# Minibinder variants against the antiterminator LoaP

The target was the antiterminator LoaP from Holdemania, possibly a single domain of it.

Target sequence: MNWYVLFVRGGMEEKIRDFFLSQGLNAFIPKMKVVFRKQGISELVEKIMFPGYLFIESELEQAAMDEQIKELRMQKTGIVKLLKFDKEGTPALRSEEKDYLERLLGKNKVLEHSTGLIQGNQVIITEGPLQGFESQIVKIDRHKRRAVLELELCGQPTRVSVSLEIVQKID

Starting binder: NSLEITDDESENDGLTDEEEVLIKSLRDFVISLLEFINELEAQGVSKKIINELDRTVKKMLFKVQNLEVELLMNN

Structure prediction before any mutation:
């Protein structure tokens, strides 16, 4: 199964995903749960992980996917372009990129909340999908319960603000 | 790889209205460039040139994503 990344107009991700599903293409939107605090109560809310991006899981090879997107773009507003990965114009994610996104997102395609602790200048993830990604965490804001995760996506350094709660800091 | 750790007491967890307009405007600009490249391809511009233009605009998409994250984290 290849993963393709499609750029769509912002705000249309859900509508275009539903259109693709109606056409037999397995499109999905990576989401993440983040903490929202109000009146002493904490809730997890879902946010789109990559606004304006739609992912397509398919057995189609690049040329067939290119032709399908050209046809579908004539039928639905907001479909902009398959993102090209390299100079040969391959839009599919590399297997290593797909593999770590699958680990982060799980079967639900949702990055769940993580918890951890800080020891000195190192983060240790104690629960959640960020386990094993500690070296890709470049910033933590304890008050926001957010971390910046830096990954390669389509061969480009890409940052995502993800949910991480630090329950203890040990100096 | 140095880790930055903050504990900012800011009450604003999202983008400001101004920041949302900025990000939306940048995304709309990139969309316009991609649509223009699509028109050039339809007019018969070589695949080599189209691929170079696409690659350049792809980098802009990732820069917009990274800027949005930076604004969310108040850097």
């Amino acid at each position: 199964m290849n993963w393709y990344v499609l750029f769509v107009r912002g705000g249309m991700e859900e509508k275009i995903r539903d259109f693709f599903l109606s056409q037999g293409l397995n499109a999905f939107i990576p989401k993440m749960k983040v903490v929202f605090r109000k009146q002493g109560i904490s809730e997890l809310v879902e946010k789109i992980m990559f606004p304006g991006y739609l992912f397509i899981e398919s057995e189609l090879e690049q040329a067939a996917m290119d032709e399908q997107i050209k046809e579908l773009r004539m039928q639905k507003t907001g479909i902009v372009k398959l993102l090209k990965f390299d100079k040969e114009g391959t839009p599919a994610l590399r297997s290593e990129e797909k593999d770590y996104l699958e680990r982060l997102l799980g079967k639900n395609k949702v990055l769940e909340h993580s918890t951890g602790l800080i020891q000195g200048n190192q983060v240790i993830i104690t629960e959640g999908p960020l386990q094993g990604f500690e070296s890709q965490i470049v910033k933590i804001d304890r008050h926001k319960r957010r971390a910046v995760l830096e990954l390669e996506l389509c061969g480009q350094p890409t940052r995502v603000s993800v949910s991480l709660e630090i329950v203890q800091k040990i100096d | 790889n140095s880790l930055e750790i903050t504990d900012d007491e800011s009450e604003n967890d999202g983008l400001t209205d101004e920041e949302e307009v900025l990000i939306k405007s940048l995304r709309d600009f990139v969309i316009s460039l991609l649509e223009f490249i699509n028109e050039l391809e339809a007019q018969g511009v070589s695949k080599k040139i189209i691929n170079e233009l696409d690659r350049t605009v792809k980098k802009m998409l990732f820069k917009v994503q990274n800027l949005e994250v930076e604004l969310l984290m108040n850097n």

All structures and binding outcomes described here were predicted by computer rather than measured.

## Helix 2 and the N-terminal arm

The first trial made the swaps D13K/F62R in the starting binder, which served as the template. Binder D13, in a loop, only grazed target R37 and K144, while F62, on helix 2, packed against target Y53, L153, Q156 and T158. Computed for D13K/F62R: weaker binding to the target. K13 stayed on the fringe, and R62 lay against target Q156 and P157, away from Y53 and L153. A charged side chain probably suited this partly nonpolar patch less than a phenyl ring, although the paired swaps could not be judged separately.

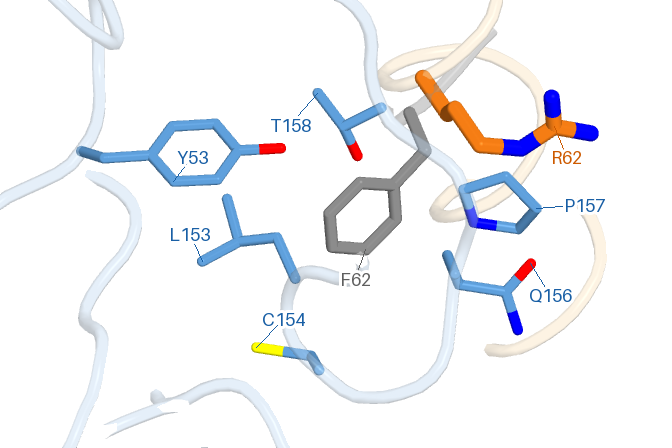
F62R, with the old side chain in gray, the new one in orange, and target residues including Y53, L153, Q156 and P157 in blue. Only one of the repeated predictions is pictured each time, with dashes for its possible hydrogen bonds; the description keeps to bonds found in a majority of the models.

Trial 2 applied N38W/F62E to the same template. Binder N38, on helix 1, hydrogen-bonded to target K81 and the backbone of V80, and F62 occupied the patch around target L153. Summary for N38W/F62E: a predicted setback. W38 leaned on target R73 without those hydrogen bonds, and E62 retained only target Q156. The loss of either the polar anchor or the aromatic packing could have been responsible.

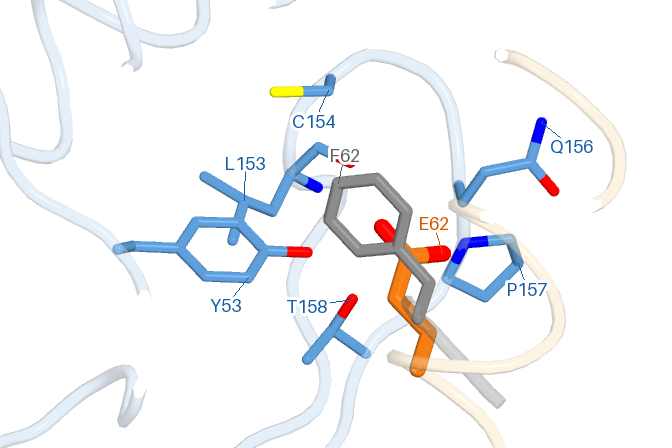
F62E beside target Y53, L153, Q156 and T158.

Trial 3 combined L3P/L72V. Binder L3, just ahead of the short strand, nestled against target V123 and I137 through I140, whereas L72, late in helix 2, merely brushed target K144. The prediction marked L3P/L72V as probably a neutral change, and the template stood. P3 still met target I137, V138 and I140, and V72 remained peripheral. The salt bridge from binder E4 to target K139 disappeared, perhaps offset by new contact between binder S2 and target N121.

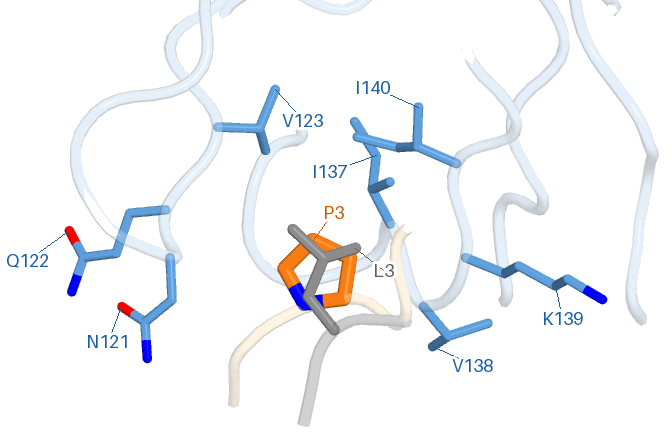
L3P with target V123, I137, V138 and I140.

Trial 4, L3R/D7A, changed the same leucine along with binder D7, a loop residue that rested on target R142 and hydrogen-bonded to the backbone of H143. Computed for L3R/D7A: essentially unaltered binding, so neither swap was kept. R3 and A7 found no lasting partner, and binder E4 lost its hold on target V138 and K139. The contacts did not explain why so much could be shed at so little cost.

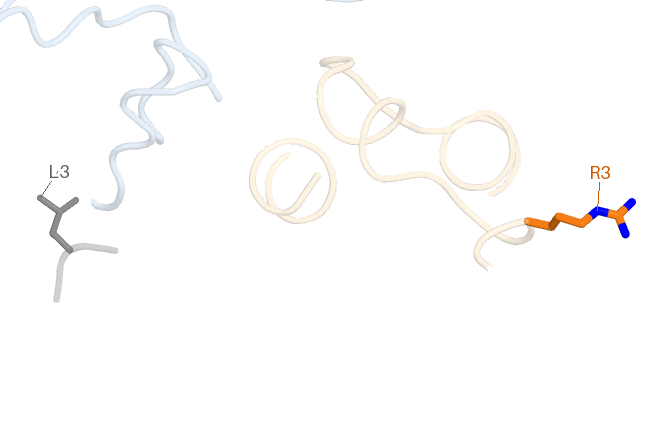
L3R, with the old binder laid onto the new pose and no target residue near enough to draw.

Trial 5 tested F62W/M73E. Binder F62 sat against target Y53 and L153, and M73, at the end of helix 2, lay across target K139, R146, V148 and S161. In summary, F62W/M73E was a predicted setback and was dropped. W62 kept the old ring's partners and added target F50 and C154. E73 formed a salt bridge with target K139 but left R146 and S161, while binder E4 lost its own bridge to that lysine. Losing the methionine may have outweighed the extra packing, or the larger ring may itself have fitted poorly.

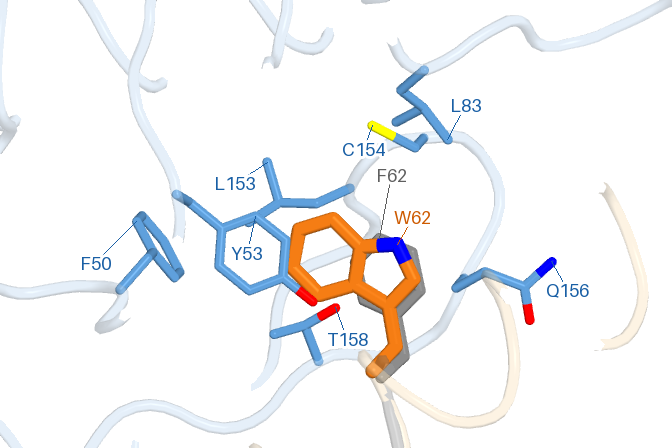
F62W among target F50, Y53, L153, C154 and Q156.

## The loop after the strand and the face of helix 2

Trial 6 introduced D8S/L72Q. Both binder residues were marginal, with D8 skimming target D141 and H143, and L72 skimming target K144. The prediction marked D8S/L72Q as probably a better binder, and it became the template. S8 hydrogen-bonded to target D141 through both backbone and side chain, while Q72 stayed at the edge. Replacing an acid near another acid with a small hydroxyl group was a plausible source of the gain, but D8S was never tested alone.

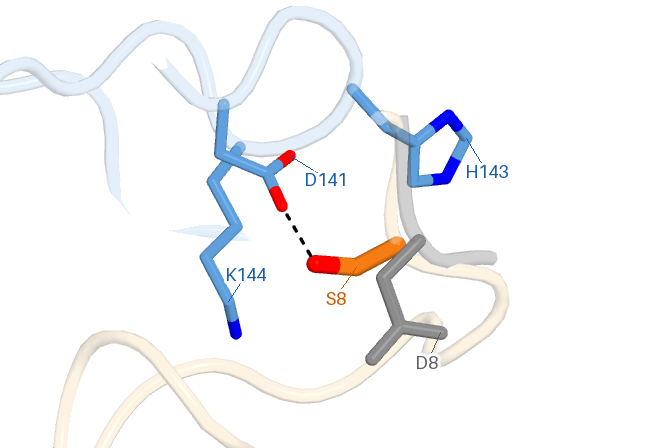
D8S near target D141, H143 and K144.

Trial 7 made S8Y/D13E. In the new template, binder S8 held target D141, and D13 had settled against target F36 and R37, forming backbone hydrogen bonds and a salt bridge with the arginine. Computed for S8Y/D13E: weaker binding to the target, which left the template in place. Y8 and E13 made only glancing contacts, and binder T6 lost hydrogen bonds to target I140 and D141. Short side chains may have let this loop lie closer to the target than longer ones could.

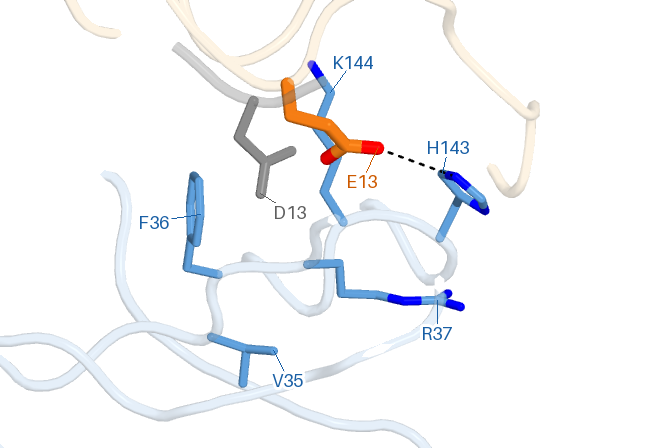
D13E with target F36, R37, H143 and K144.

Trial 8 paired L61V/N74E. Binder L61, on helix 2, touched target F7, and N74, near the C terminus, hydrogen-bonded to target K139. Summary for L61V/N74E: a neutral change in the prediction, not carried forward. V61 reached both F7 and Y53 of the target, while E74 had no stable contact. A smaller nonpolar residue apparently sufficed at 61, and the terminal hydrogen bond seemed dispensable.

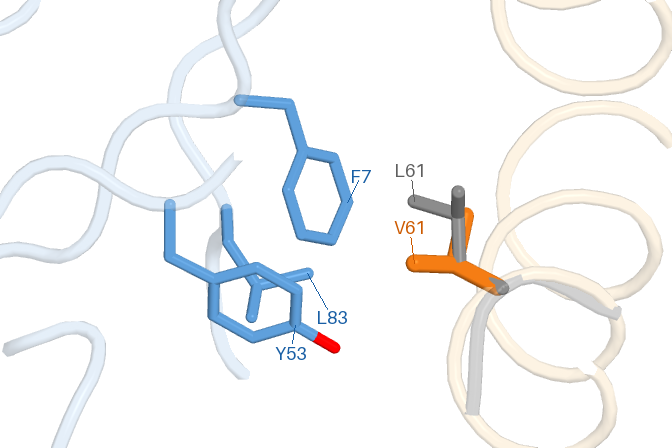
L61V beside target F7, Y53 and L83.

Trial 9 was the single swap N12E. This binder loop residue lay against target K38 and hydrogen-bonded to the backbone of Q39. The prediction marked N12E as probably neutral, and the template kept its asparagine. E12 made the same contacts, with no salt bridge to the lysine, which may explain why the added charge brought no benefit.

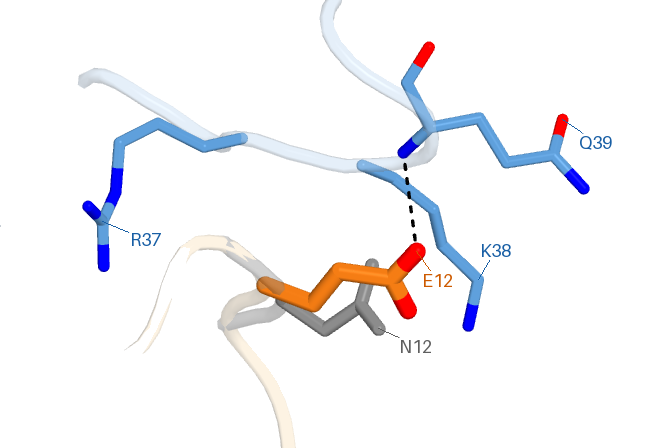
N12E next to target R37, K38 and Q39.

## The two helices and the flanking arm

Trial 10 tested R55Y alone. Binder R55, early in helix 2, made only slight contact with target K87. Computed for R55Y: tighter binding to the target, and the swap joined the template. Y55 packed against the target loop at D86 and K87. Nearby, binder K58 gained a hydrogen bond to the backbone of target F85, and binder F62 reached target L83. The ring probably gave the loop a broad surface to rest on while removing a positive charge from beside a lysine.

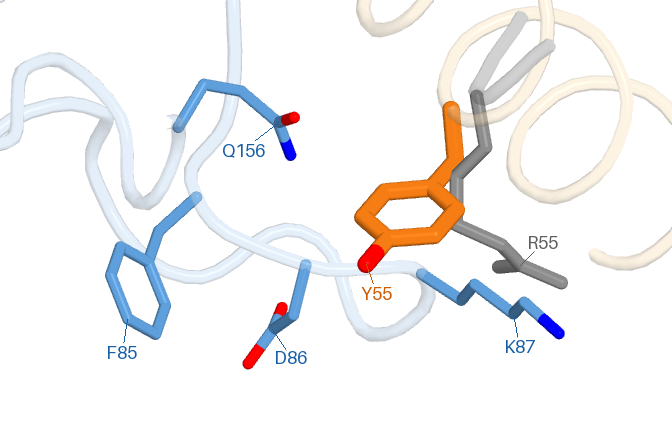
R55Y with target F85, D86, K87 and Q156.

Trial 11 trimmed helix 2 with L61G/V69A. Binder L61 by then touched target F7, Y53 and L83, and V69 covered target V148, R159 and V160. In summary, L61G/V69A was predicted to be neutral, so the template stayed. G61 traded side-chain packing for a backbone hydrogen bond to target Y53, and A69 no longer reached target V148. New contacts elsewhere, including a salt bridge from binder E41 to target K81, may have balanced the lost packing.

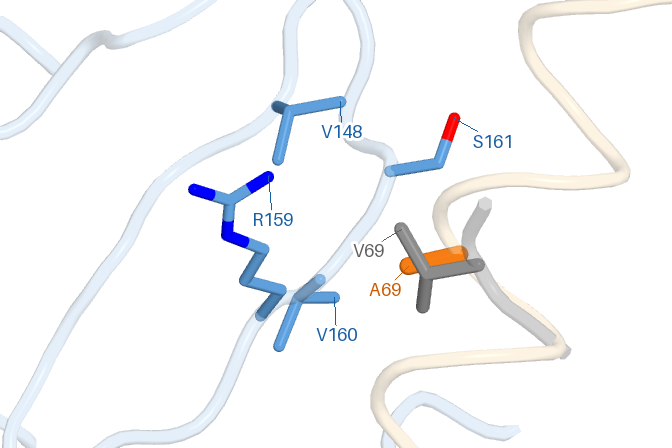
V69A facing target V148, R159, V160 and S161.

Trial 12 changed helix 1 with I31F/N38D. Binder I31 fitted against target F7, R9 and V80, while N38 touched target R73 and hydrogen-bonded to V80 and K81. The prediction marked I31F/N38D as probably a worse binder, and it was set aside. F31 lost target F7. D38 formed salt bridges with target R73 and K81 but gave up the bond to the V80 backbone. Aspartate lacks the amide hydrogen donor of asparagine, so that loss was one possible cause, and a poor fit of the larger residue at 31 was another.

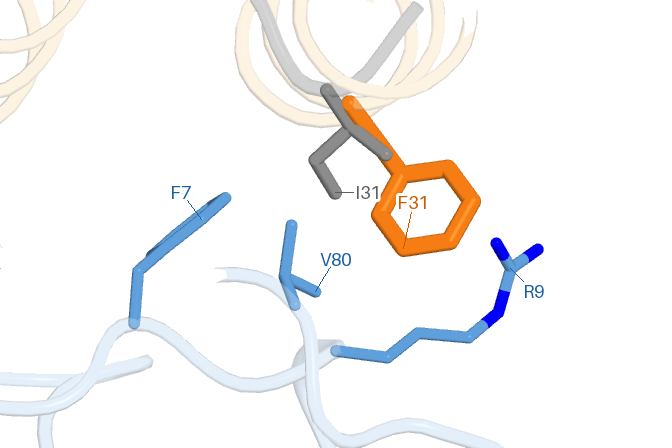
I31F beside target F7, R9 and V80.

Trial 13 made L3Y/D7Q. Binder L3 lay on the target patch around V123 and I137, and D7 contacted target R142 and H143 while sitting close to the like charge of D141. Computed for L3Y/D7Q: about the same binding, with no change of template. Y3 added a hydrogen bond to the backbone of target N121, and Q7 rested on target H143. However, binder E4 lost its salt bridge and binder T6 its backbone pairing with target R142, so gains and losses may have cancelled.

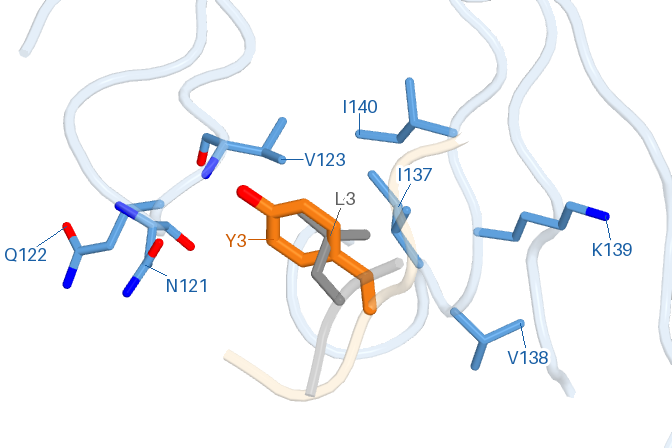
L3Y with target N121, V123, I137, V138 and I140.

Trial 14 combined D54A/L61G on helix 2. Binder D54 formed a salt bridge with target K81, and L61 packed against target F7, Y53 and L83. Summary for D54A/L61G: a predicted improvement, and both swaps entered the template. A54 scarcely reached target K81, which paired with binder E41 instead, and the G61 backbone again bonded to target Y53. Both new contacts had also appeared with the neutral L61G/V69A, so they did not explain the gain by themselves. D54A may have helped, or V69A may earlier have masked a benefit of the glycine.

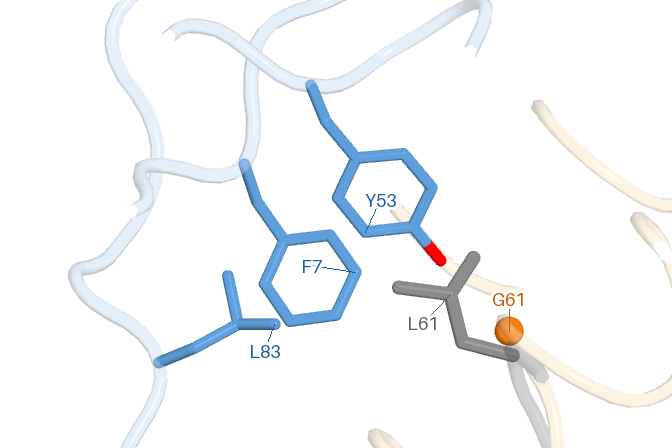
L61G near target F7, Y53 and L83.

## The rim near target R146 and S161

Trial 15 tested E41D/Q72S. Binder E41, on helix 1, supplied the salt bridge to target K81, and Q72 lightly brushed target K144, R146 and S161. The prediction marked E41D/Q72S as probably a neutral change, and it was not adopted. The shorter D41 had no persistent contact, and S72 stayed marginal. Either the bridge mattered little, or a new one between binder D13 and target K144 made up for it.

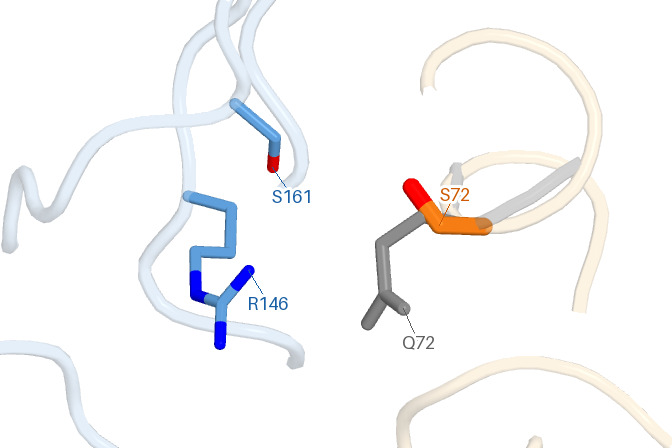
Q72S beside target R146 and S161.

Trial 16 made Q72D alone, replacing the same loosely engaged binder glutamine. Computed for Q72D: essentially unaltered binding to the target, so the template stood. D72 formed a salt bridge with target R146 and a hydrogen bond with S161. At the rim of an interface, such bonds may only repay the cost of pulling polar groups away from water.

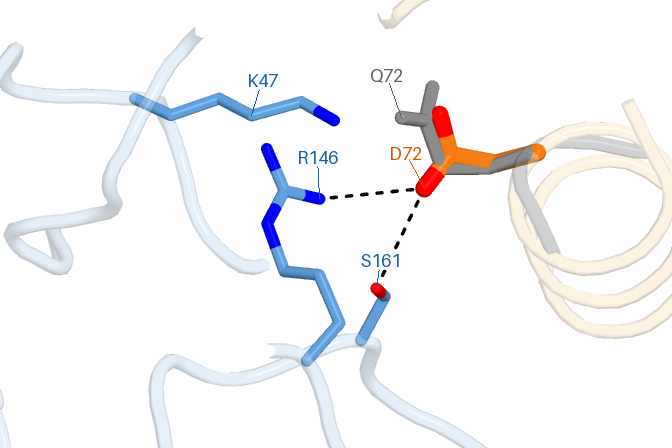
Q72D with target K47, R146 and S161.

Trial 17, Q72N, shortened the binder amide that skirted target K144, R146 and S161. Summary for Q72N: a predicted neutral change, and the glutamine stayed. N72 only grazed target K144, consistent with a position that contributed little whichever of these polar residues filled it.

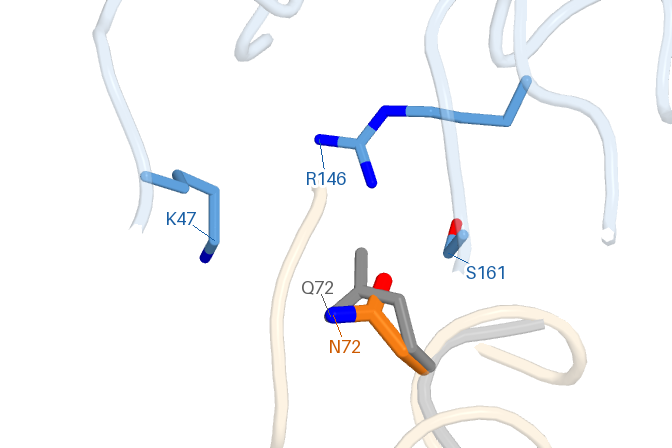
Q72N near target K47, R146 and S161.

## The whole interface

The best design was the template from trial 14, carrying D8S/D54A/R55Y/L61G/L72Q. It was predicted to bind far better than the starting binder, and its interface was modelled with confidence.

Best design: NSLEITDSESENDGLTDEEEVLIKSLRDFVISLLEFINELEAQGVSKKIINELAYTVKKMGFKVQNLEVELQMNN

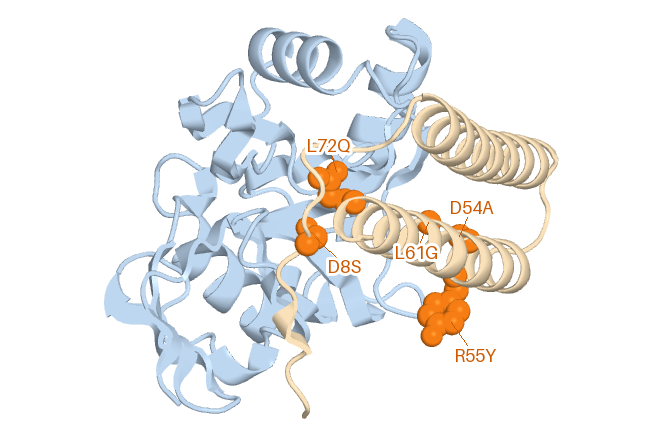
The whole final complex, with the target in pale blue, the binder in pale orange and side chains that differ from the start as orange spheres.

The predictions favored a binder that paired a short strand, through E4 and T6, with the backbone of target V138 to R142. Just beyond it, they favored a small hydrogen-bonding serine at binder position 8, facing target D141, and a short acid at 13, near target R37. On helix 1, nonpolar I31 and L34 covered target F7 and V80, and the amide of binder N38 bonded to target V80 and K81.

On helix 2, the clearest preference was for tyrosine over arginine at 55, against target D86 and K87. The best design also kept phenylalanine at 62 against target L153, amides at 65 and 66 for the target backbone around R159, and nonpolar residues at 69 and 73 over target V148. Alanine at 54 and glycine at 61 were favored as a pair.

The predictions disfavored variants with a charge or tryptophan at binder position 62, tryptophan or aspartate at 38, a bulky ring at 8 or 31, or glutamate at 13 or 73, though each of these came with a second swap. Binder positions 3, 7, 12, 72 and 74 tolerated change, and an extra salt bridge at the rim was not enough to improve predicted binding.